Exposed glutamates, a lysine, a histidine, amides and tyrosines share this site on the human macrophage mannose receptor, much of it on loops. A binder that covers these polar groups has to replace the water they lose, while finding enough nonpolar surface to rest against. The binder here is an antibody Fv.

Target sequence: GIPKCPEDWGASSRTSLCFKLYAKGKHEKKTWFESRDFCRALGGDLASINNKEEQQTIWRLITASGSYHKLFWLGLTYGSPSEGFTWSDGSPVSYENWAYGEPNNYQNVEYCGELKGDPTMSWNDINCEHLNNWICQIQKGQTPKPD

Starting antibody: VH: QVQLVQSGAEVKKPGSSVKVSCKASGGTFDNYAIGWVRQAPGQGLEWVGSVLPISGTANYARKFQGRVTITADKSSNIAYMELTSLRFEDTAVYYCARELGMIFPFFTSAVGGGFGVWGQGTTVTVSS VL: QSALTQPPSASGSPGQSVTISCTGTYNDIEKSNKVSWYQQHAGKVPKLMIFEFRNDLSGVPDRFSGSKSGNTASLTVSGLQAEDEADYYCSSVDSNLNELVFGGGTKLTVL

Predicted complex (target, then binder):
Amino acid sequence: GIPKCPEDWGASSRTSLCFKLYAKGKHEKKTWFESRDFCRALGGDLASINNKEEQQTIWRLITASGSYHKLFWLGLTYGSPSEGFTWSDGSPVSYENWAYGEPNNYQNVEYCGELKGDPTMSWNDINCEHLNNWICQIQKGQTPKPD
Amino acid sequence: QVQLVQSGAEVKKPGSSVKVSCKASGGTFDNYAIGWVRQAPGQGLEWVGSVLPISGTANYARKFQGRVTITADKSSNIAYMELTSLRFEDTAVYYCARELGMIFPFFTSAVGGGFGVWGQGTTVTVSS
Amino acid sequence: QSALTQPPSASGSPGQSVTISCTGTYNDIEKSNKVSWYQQHAGKVPKLMIFEFRNDLSGVPDRFSGSKSGNTASLTVSGLQAEDEADYYCSSVDSNLNELVFGGGTKLTVL
Repeated sequence: GIPKCPEDWGASSRTSLCFKLYAKGKHEKKTWFESRDFCRALGGDLASINNKEEQQTIWRLITASGSYHKLFWLGLTYGSPSEGFTWSDGSPVSYENWAYGEPNNYQNVEYCGELKGDPTMSWNDINCEHLNNWICQIQKGQTPKPD
Repeated sequence: QVQLVQSGAEVKKPGSSVKVSCKASGGTFDNYAIGWVRQAPGQGLEWVGSVLPISGTANYARKFQGRVTITADKSSNIAYMELTSLRFEDTAVYYCARELGMIFPFFTSAVGGGFGVWGQGTTVTVSS
Repeated sequence: QSALTQPPSASGSPGQSVTISCTGTYNDIEKSNKVSWYQQHAGKVPKLMIFEFRNDLSGVPDRFSGSKSGNTASLTVSGLQAEDEADYYCSSVDSNLNELVFGGGTKLTVL
């Protein structure tokens, strides 16, 4: 049969990824590292956005869930001066949707990427220790492990 | 939860030196900047300097350059601030504080942007 | 050495909003993403309330928010409560000097 996403995950029709938003109250929000570890415990990772179709899939999830204007961790992290930003799932960062003037943090702390849940779907780099909502991904045909 | 515990109060004469310690417990500070902030009686907060324990890199406020040394001993989880040539106006409570955000060795500055964990403060009194 | 300018005092009645300003230069406010705000009650250690313009720290009420316009950072306390009476300090990092700078402090009184 054709691999599918679990019922509560959003499917990208022409790619292999399924996405799920985790929009939380302040006490349940997570750092980038905590968010990555949460998604990995399910068998996935923090979301990578590799093309416009995946971006649109996530946008549809945001609008359908009433998460308009919320901010979400993506799998973006600063690897090193030579690597720049990388996806935590190991995929290359080739599609980019940075907000104007981003990324702009260069200084003394590790930087991670967040998504603005508005029609721009733009990315911003911030300190990885901020508590945020997050987005997980899994592969089509995968069953997420219980949390 | 990391906690910062500082050494006890000090009474010093003008022209002498003081060395204040700051021990981390319930975690390490190797990958986090440790800063020192003082507050004279009835006055505001003033940054003295910071250190990256993992590299030993330290940055100091220009006002204290030449009189202050900030160090860290990774094996004991203790940071130190030594202030020399003490003056009456150095009378203050001296706080150590740990920044949020992990810092990796390829970073060249001990200065971040947010002190999330604070020690209890050490009162240093300079009097004749 | 750079200085950040805050009004020495601010006041408001319970339920109102109060904004405390922190004015600096291009290098320590406008260019910097590293502006934070601290609350200090009398006799207590400072507490980080706003980190890099955001209220996303545990134990900080949602009524505290940070913002920036030009060379001025602002702390807004909405729905003012009696326990908000304290001293408030902004801080920033001057990107050229690698120096952390505090503002002079603002005493907030709840009327």

Every structure and outcome below comes from computation, not from an assay. Numbering is sequential along each chain. Antibody residues are marked heavy or light, and unmarked residues belong to the target.

At the outset, heavy CDR-H3 lies along Asn108, Val109 and Glu110 and reaches Pro81, while light CDR-L2 and nearby framework meet Lys26, Glu114 and His130. Each round is compared with the reference, the best design so far.

How is predicted binding affected by tryptophan in place of light Phe51?

Result: Positively. This framework phenylalanine rests against Asn127 and His130, and the larger indole extends to Glu129 as well. Heavy Tyr32 gains a hydrogen bond to Glu129, and light Asp56 one to the Leu131 backbone. Broader coverage of this loop probably helps. The variant becomes the reference.

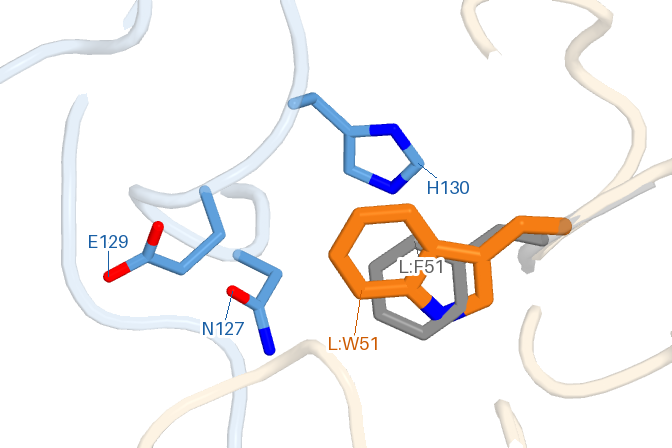
Tryptophan in place of light Phe51 beside Asn127, Glu129 and His130, with the old side chain gray, the new one orange and target residues blue. In every panel, a dashed line is a polar contact in that particular model; the text goes by what most predictions agree on, which may be fewer bonds.

Does the variant with arginine in place of light Ser95 show enhanced predicted affinity over the reference?

Result: No, comparable. The CDR-L3 serine only grazes Gln107, whereas arginine lies against Tyr106 and hydrogen-bonds to it. The new contact may merely offset the cost of restraining a long side chain. Serine stays.

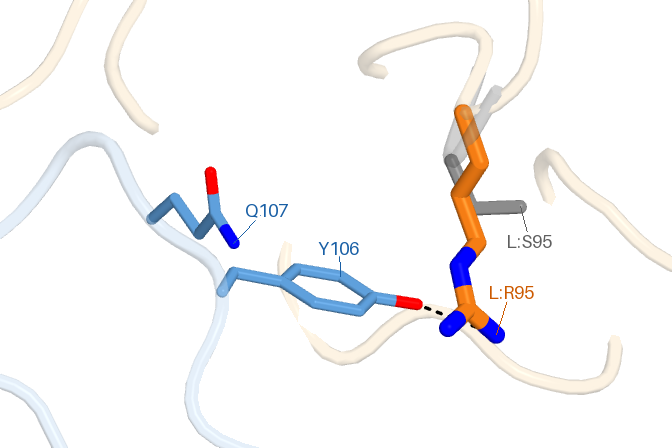
Arginine in place of light Ser95, with Tyr106 and Gln107.

Would you expect isoleucine in place of heavy Phe107, with threonine in place of light Arg54, to help this binder engage the target?

Result: No, it should greatly hinder engagement. No reliable bound arrangement emerges. In the reference, the phenylalanine touches Asn108, and the arginine forms a salt bridge with Glu114 while lying over Ile126 and His130. Threonine lacks that charge and reach, although either swap could be responsible. Both are dropped.

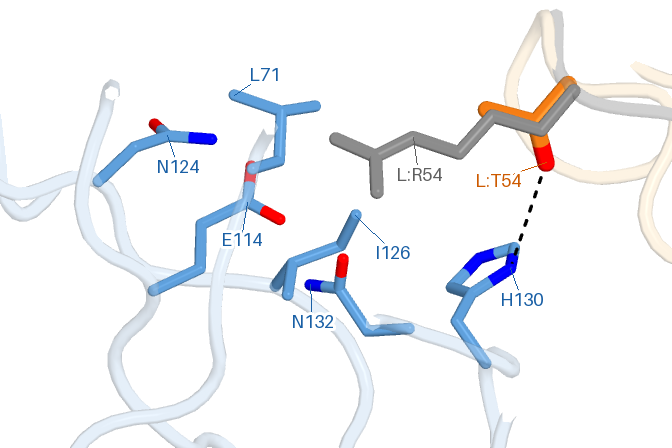
Threonine in place of light Arg54, with target residues including Glu114, Ile126 and His130.

How is predicted binding affected by phenylalanine in place of light Trp51, with arginine in place of light Ser95?

Result: Very negatively. The arginine reaches Tyr106, but the smaller ring gives up Glu129, as does the hydrogen bond from heavy Tyr32. Since the arginine alone is neutral, losing tryptophan is the likelier cause. The reference stands.

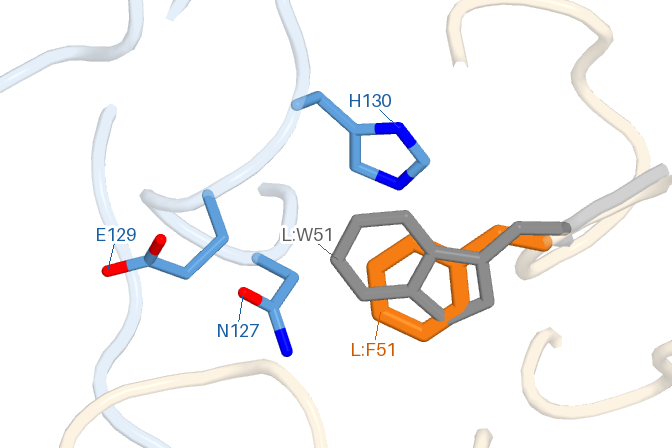
Phenylalanine in place of light Trp51, with Asn127, Glu129 and His130.

Does alanine in place of heavy Ile103 enhance predicted affinity?

Result: No, it is comparable. The CDR-H3 isoleucine skims Val109 and the alanine skims Tyr111, while the heavy Met102 backbone picks up a hydrogen bond to Tyr111. Bulk seems to matter little here. Isoleucine stays.

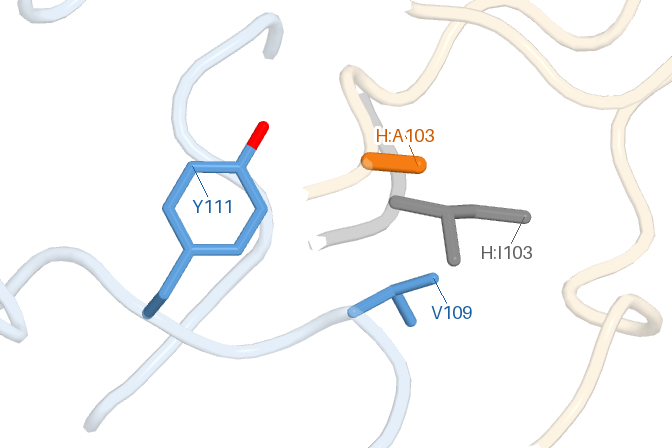
Alanine in place of heavy Ile103, with Val109 and Tyr111.

Would you expect glycine in place of heavy Phe107, with glutamine in place of light Ser95, to help engagement?

Result: Yes, it should help. Glycine gives up the ring's contact with Asn108 and finds no lasting partner. Glutamine reaches Tyr106, and heavy Met102 settles against Glu110. A freer CDR-H3, the added reach or both could explain the gain. The pair enters the reference.

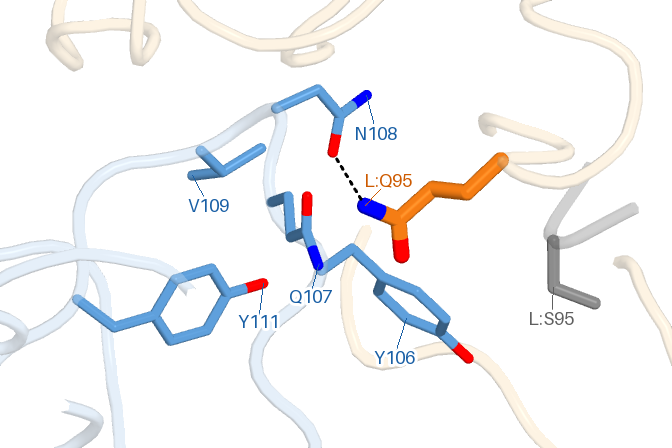
Glutamine in place of light Ser95, with target residues including Tyr106 and Gln107.

How is predicted binding affected by tyrosine in place of light Arg54, with threonine in place of light Asp56?

Result: Very negatively, with no dependable placement of the antibody. Tyrosine cannot reproduce the salt bridge to Glu114. Threonine replaces a carboxylate that hydrogen-bonds to His130 and the Leu131 backbone. Either CDR-L2 loss might suffice, and neither swap is kept.

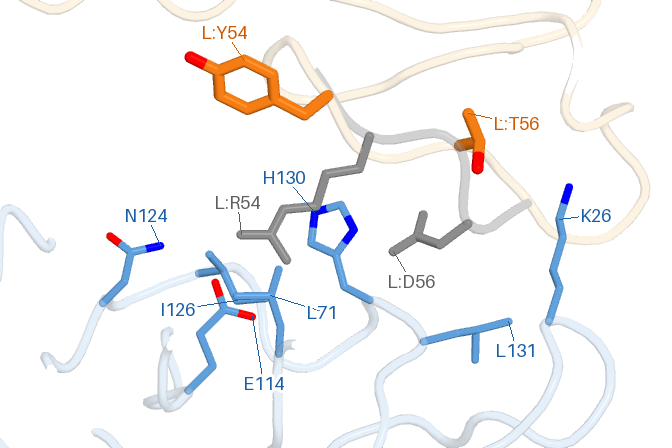
Tyrosine in place of light Arg54 and threonine in place of light Asp56, laid onto the earlier design's pose near Glu114, His130 and Leu131.

Does the variant with alanine in place of heavy Leu100 show enhanced predicted affinity?

Result: Yes, enhanced. Both side chains hardly meet Glu129, but their CDR-H3 neighbors change partners. Heavy Met102 and heavy Phe104 leave Glu110, and the methionine now lies against Glu129, its backbone hydrogen-bonding to Asn127 and Glu129. Trimming the leucine apparently lets the loop settle differently. This becomes the reference.

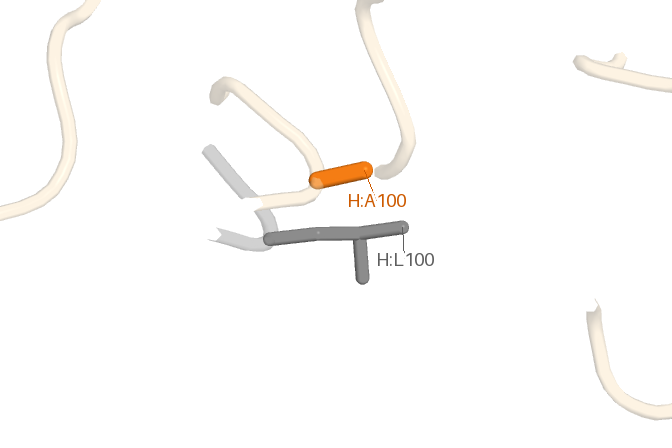
Alanine in place of heavy Leu100, with no target residue close enough to draw.

Would you expect serine in place of light Asp56 to help engagement?

Result: No, it should hinder engagement severely. The complex can no longer be modelled with confidence. Aspartate nestles against His130 and Leu131 and hydrogen-bonds to both, and a shorter, neutral hydroxyl probably cannot do the same. Aspartate stays.

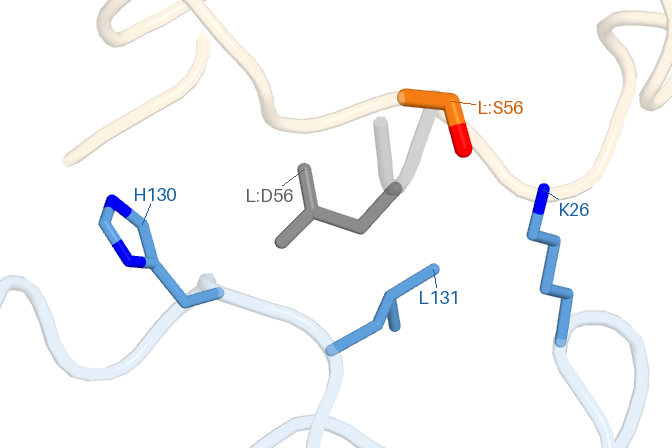
Serine in place of light Asp56, with Lys26, His130 and Leu131.

How is predicted binding affected by valine in place of heavy Ile34, with proline in place of heavy Met102?

Result: Negatively. Neither CDR-H1 side chain holds a contact with the target. Proline keeps the backbone bond to Asn127 and still touches Glu129, but loses the hydrogen bond to that glutamate, consistent with its missing backbone NH. Heavy Tyr32 also lies less closely on Glu129. The valine may contribute indirectly, and both swaps are discarded.

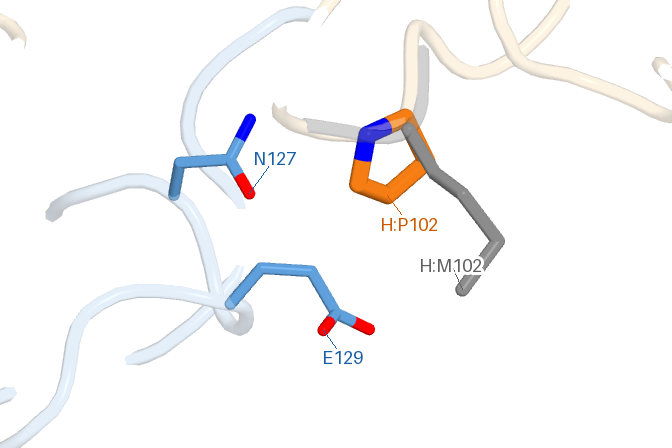
Proline in place of heavy Met102, with Asn127 and Glu129.

Does asparagine in place of light Gln95 enhance predicted affinity?

Result: No, it is comparable. The shorter amide loses a backbone-mediated hydrogen bond with Gln107, and light Lys34 loses its salt bridge to Glu110, while heavy Phe104 gains contact with that glutamate. The position appears tolerant. Glutamine stays.

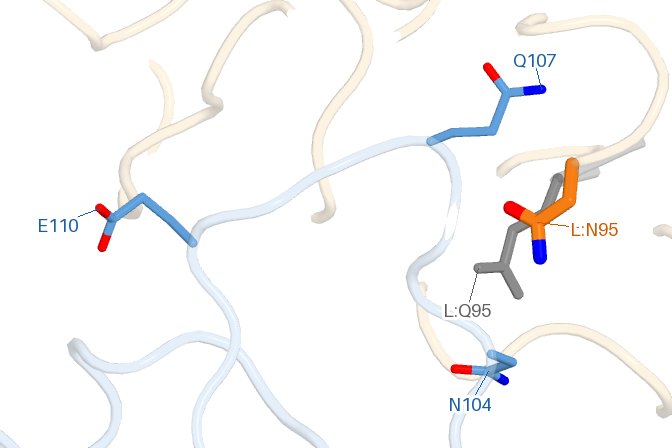
Asparagine in place of light Gln95, with Asn104, Gln107 and Glu110.

Would you expect methionine in place of light Asp56 to help engagement?

Result: No, it should be a major hindrance, and no credible docking is found. Methionine offers length, but is a poor hydrogen-bond partner for His130 and the Leu131 backbone. Together with the serine variant, this suggests that the carboxylate itself matters. The reference is unchanged.

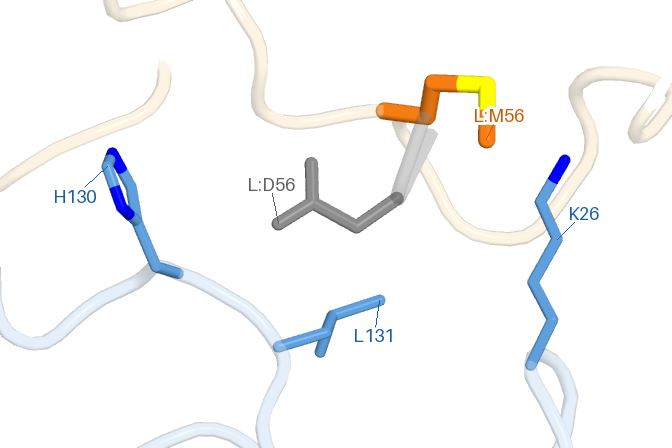
Methionine in place of light Asp56, with Lys26, His130 and Leu131.

How is predicted binding affected by glycine in place of heavy Ala100, with alanine in place of heavy Gly101?

Result: Very negatively. Heavy position 100 remains marginal, while the new methyl next door presses on Glu129, which the original glycine only brushes. Heavy Tyr32 no longer lies against Glu129, and the light Lys34 salt bridge to Glu110 disappears. Crowding or altered loop flexibility could be responsible. Neither swap is kept.

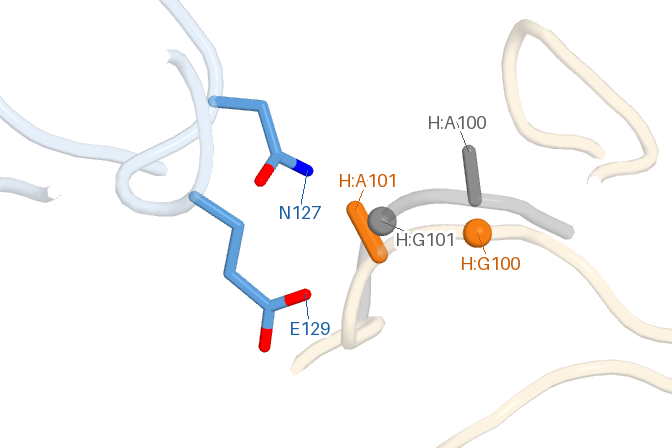
Glycine in place of heavy Ala100 and alanine in place of heavy Gly101, with Asn127 and Glu129.

Does valine in place of heavy Thr108, with aspartate in place of light Glu52, enhance predicted affinity?

Result: No, it is diminished. Valine makes glancing contact with Asn108, where threonine has no steady partner. Aspartate retains the glutamate's hydrogen bond and close fit to His130. These contacts do not explain the decline. The reference stands.

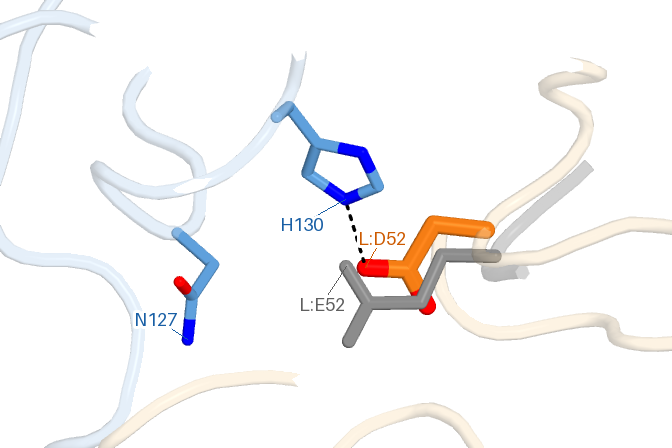
Aspartate in place of light Glu52, with Asn127 and His130.

Would you expect asparagine in place of heavy Gly101, with leucine in place of heavy Phe104, to help engagement?

Result: No, it should hinder engagement considerably. Asparagine leans on Asn127, and leucine trades the ring's contact with Tyr111 for Asn108, Val109 and Glu110, including a backbone hydrogen bond. Meanwhile heavy Met102 loses its bond to Asn127, and light Lys34 its salt bridge. The pair seems to displace CDR-H3 and is dropped.

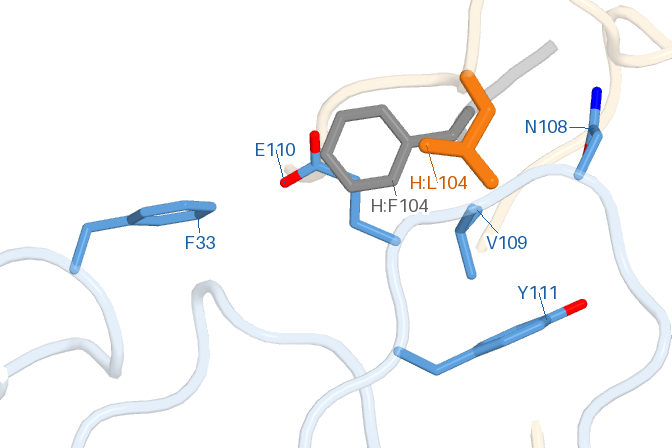
Leucine in place of heavy Phe104, with target residues including Asn108, Val109, Glu110 and Tyr111.

How is predicted binding affected by arginine in place of heavy Gly107?

Result: Very negatively. Glycine scarcely reaches Tyr111, whereas the arginine residue hydrogen-bonds to it through the backbone, and heavy Phe104 finds Phe33 and Cys128. However, heavy Tyr32 leaves Glu129 and heavy Met102 loses its bond to Asn127. The lost contacts appear to be worth more than the new ones. Glycine stays.

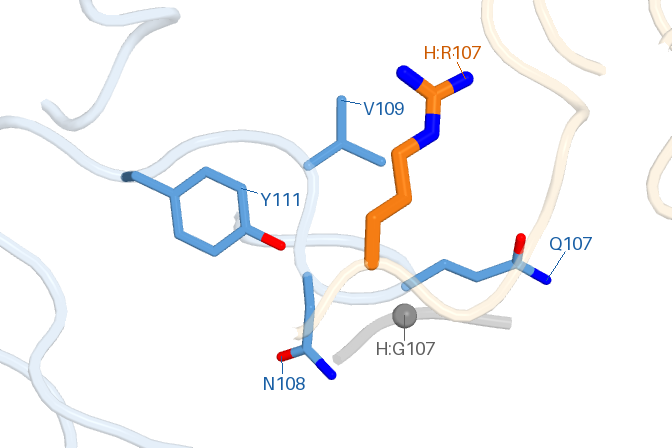
Arginine in place of heavy Gly107, with Gln107, Asn108, Val109 and Tyr111.

Does the variant with leucine in place of heavy Gly101 show enhanced predicted affinity?

Result: No, it is sharply diminished, with no trustworthy bound structure. Glycine sits just off Asn127 and Glu129, where a bulky side chain may crowd the target or distort CDR-H3. The alanine and asparagine variants agree, though each carries another swap. Glycine is retained.

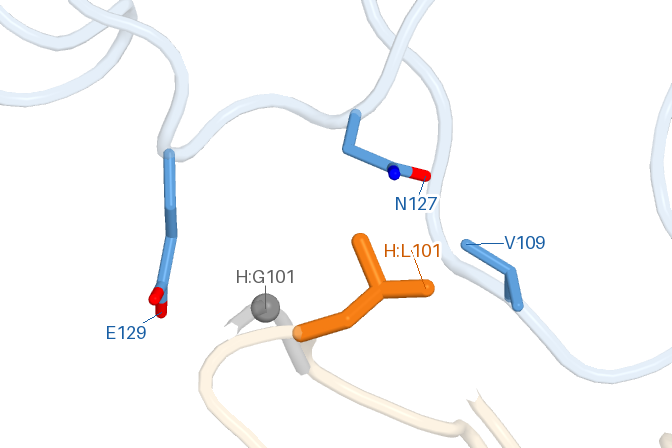
Leucine in place of heavy Gly101, with Val109, Asn127 and Glu129.

The best design overall comes from round eight and carries light Trp51, light Gln95, heavy Ala100 and heavy Gly107. Its interface is modelled with confidence, and its predicted binding is far better than that of the starting antibody.

Final antibody: VH: QVQLVQSGAEVKKPGSSVKVSCKASGGTFDNYAIGWVRQAPGQGLEWVGSVLPISGTANYARKFQGRVTITADKSSNIAYMELTSLRFEDTAVYYCAREAGMIFPFGTSAVGGGFGVWGQGTTVTVSS VL: QSALTQPPSASGSPGQSVTISCTGTYNDIEKSNKVSWYQQHAGKVPKLMIWEFRNDLSGVPDRFSGSKSGNTASLTVSGLQAEDEADYYCSSVDQNLNELVFGGGTKLTVL

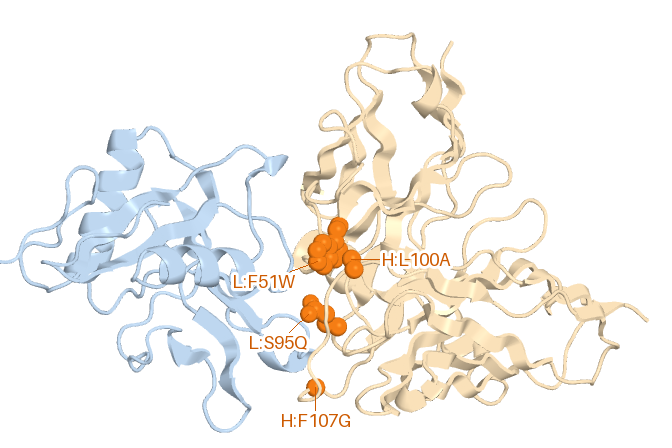
The whole final complex, with the target pale blue, the binder pale orange and the side chains that differ from the start as orange spheres.

The predictions favor a binder centered on the target's stretch from Asn127 to Leu131. That means a broad aromatic at light 51, aspartate at light 56 for His130 and the Leu131 backbone, heavy Tyr32 bonded to Glu129, and a backbone at heavy 102 free to hydrogen-bond. Light Arg54, paired with Glu114, and light Glu52, against His130, look worth preserving, although neither is changed alone. Light Asn55 and light Asp62 supply polar partners for Lys26 but go untested.

In CDR-H3, the predictions favor small residues: alanine at heavy 100 and glycine at heavy 101 and 107. Heavy 103 and light 95 allow more freedom. They weigh against removing the carboxylate at light 56, adding bulk at heavy 101, and gaining contacts elsewhere at the expense of those with Asn127 and Glu129.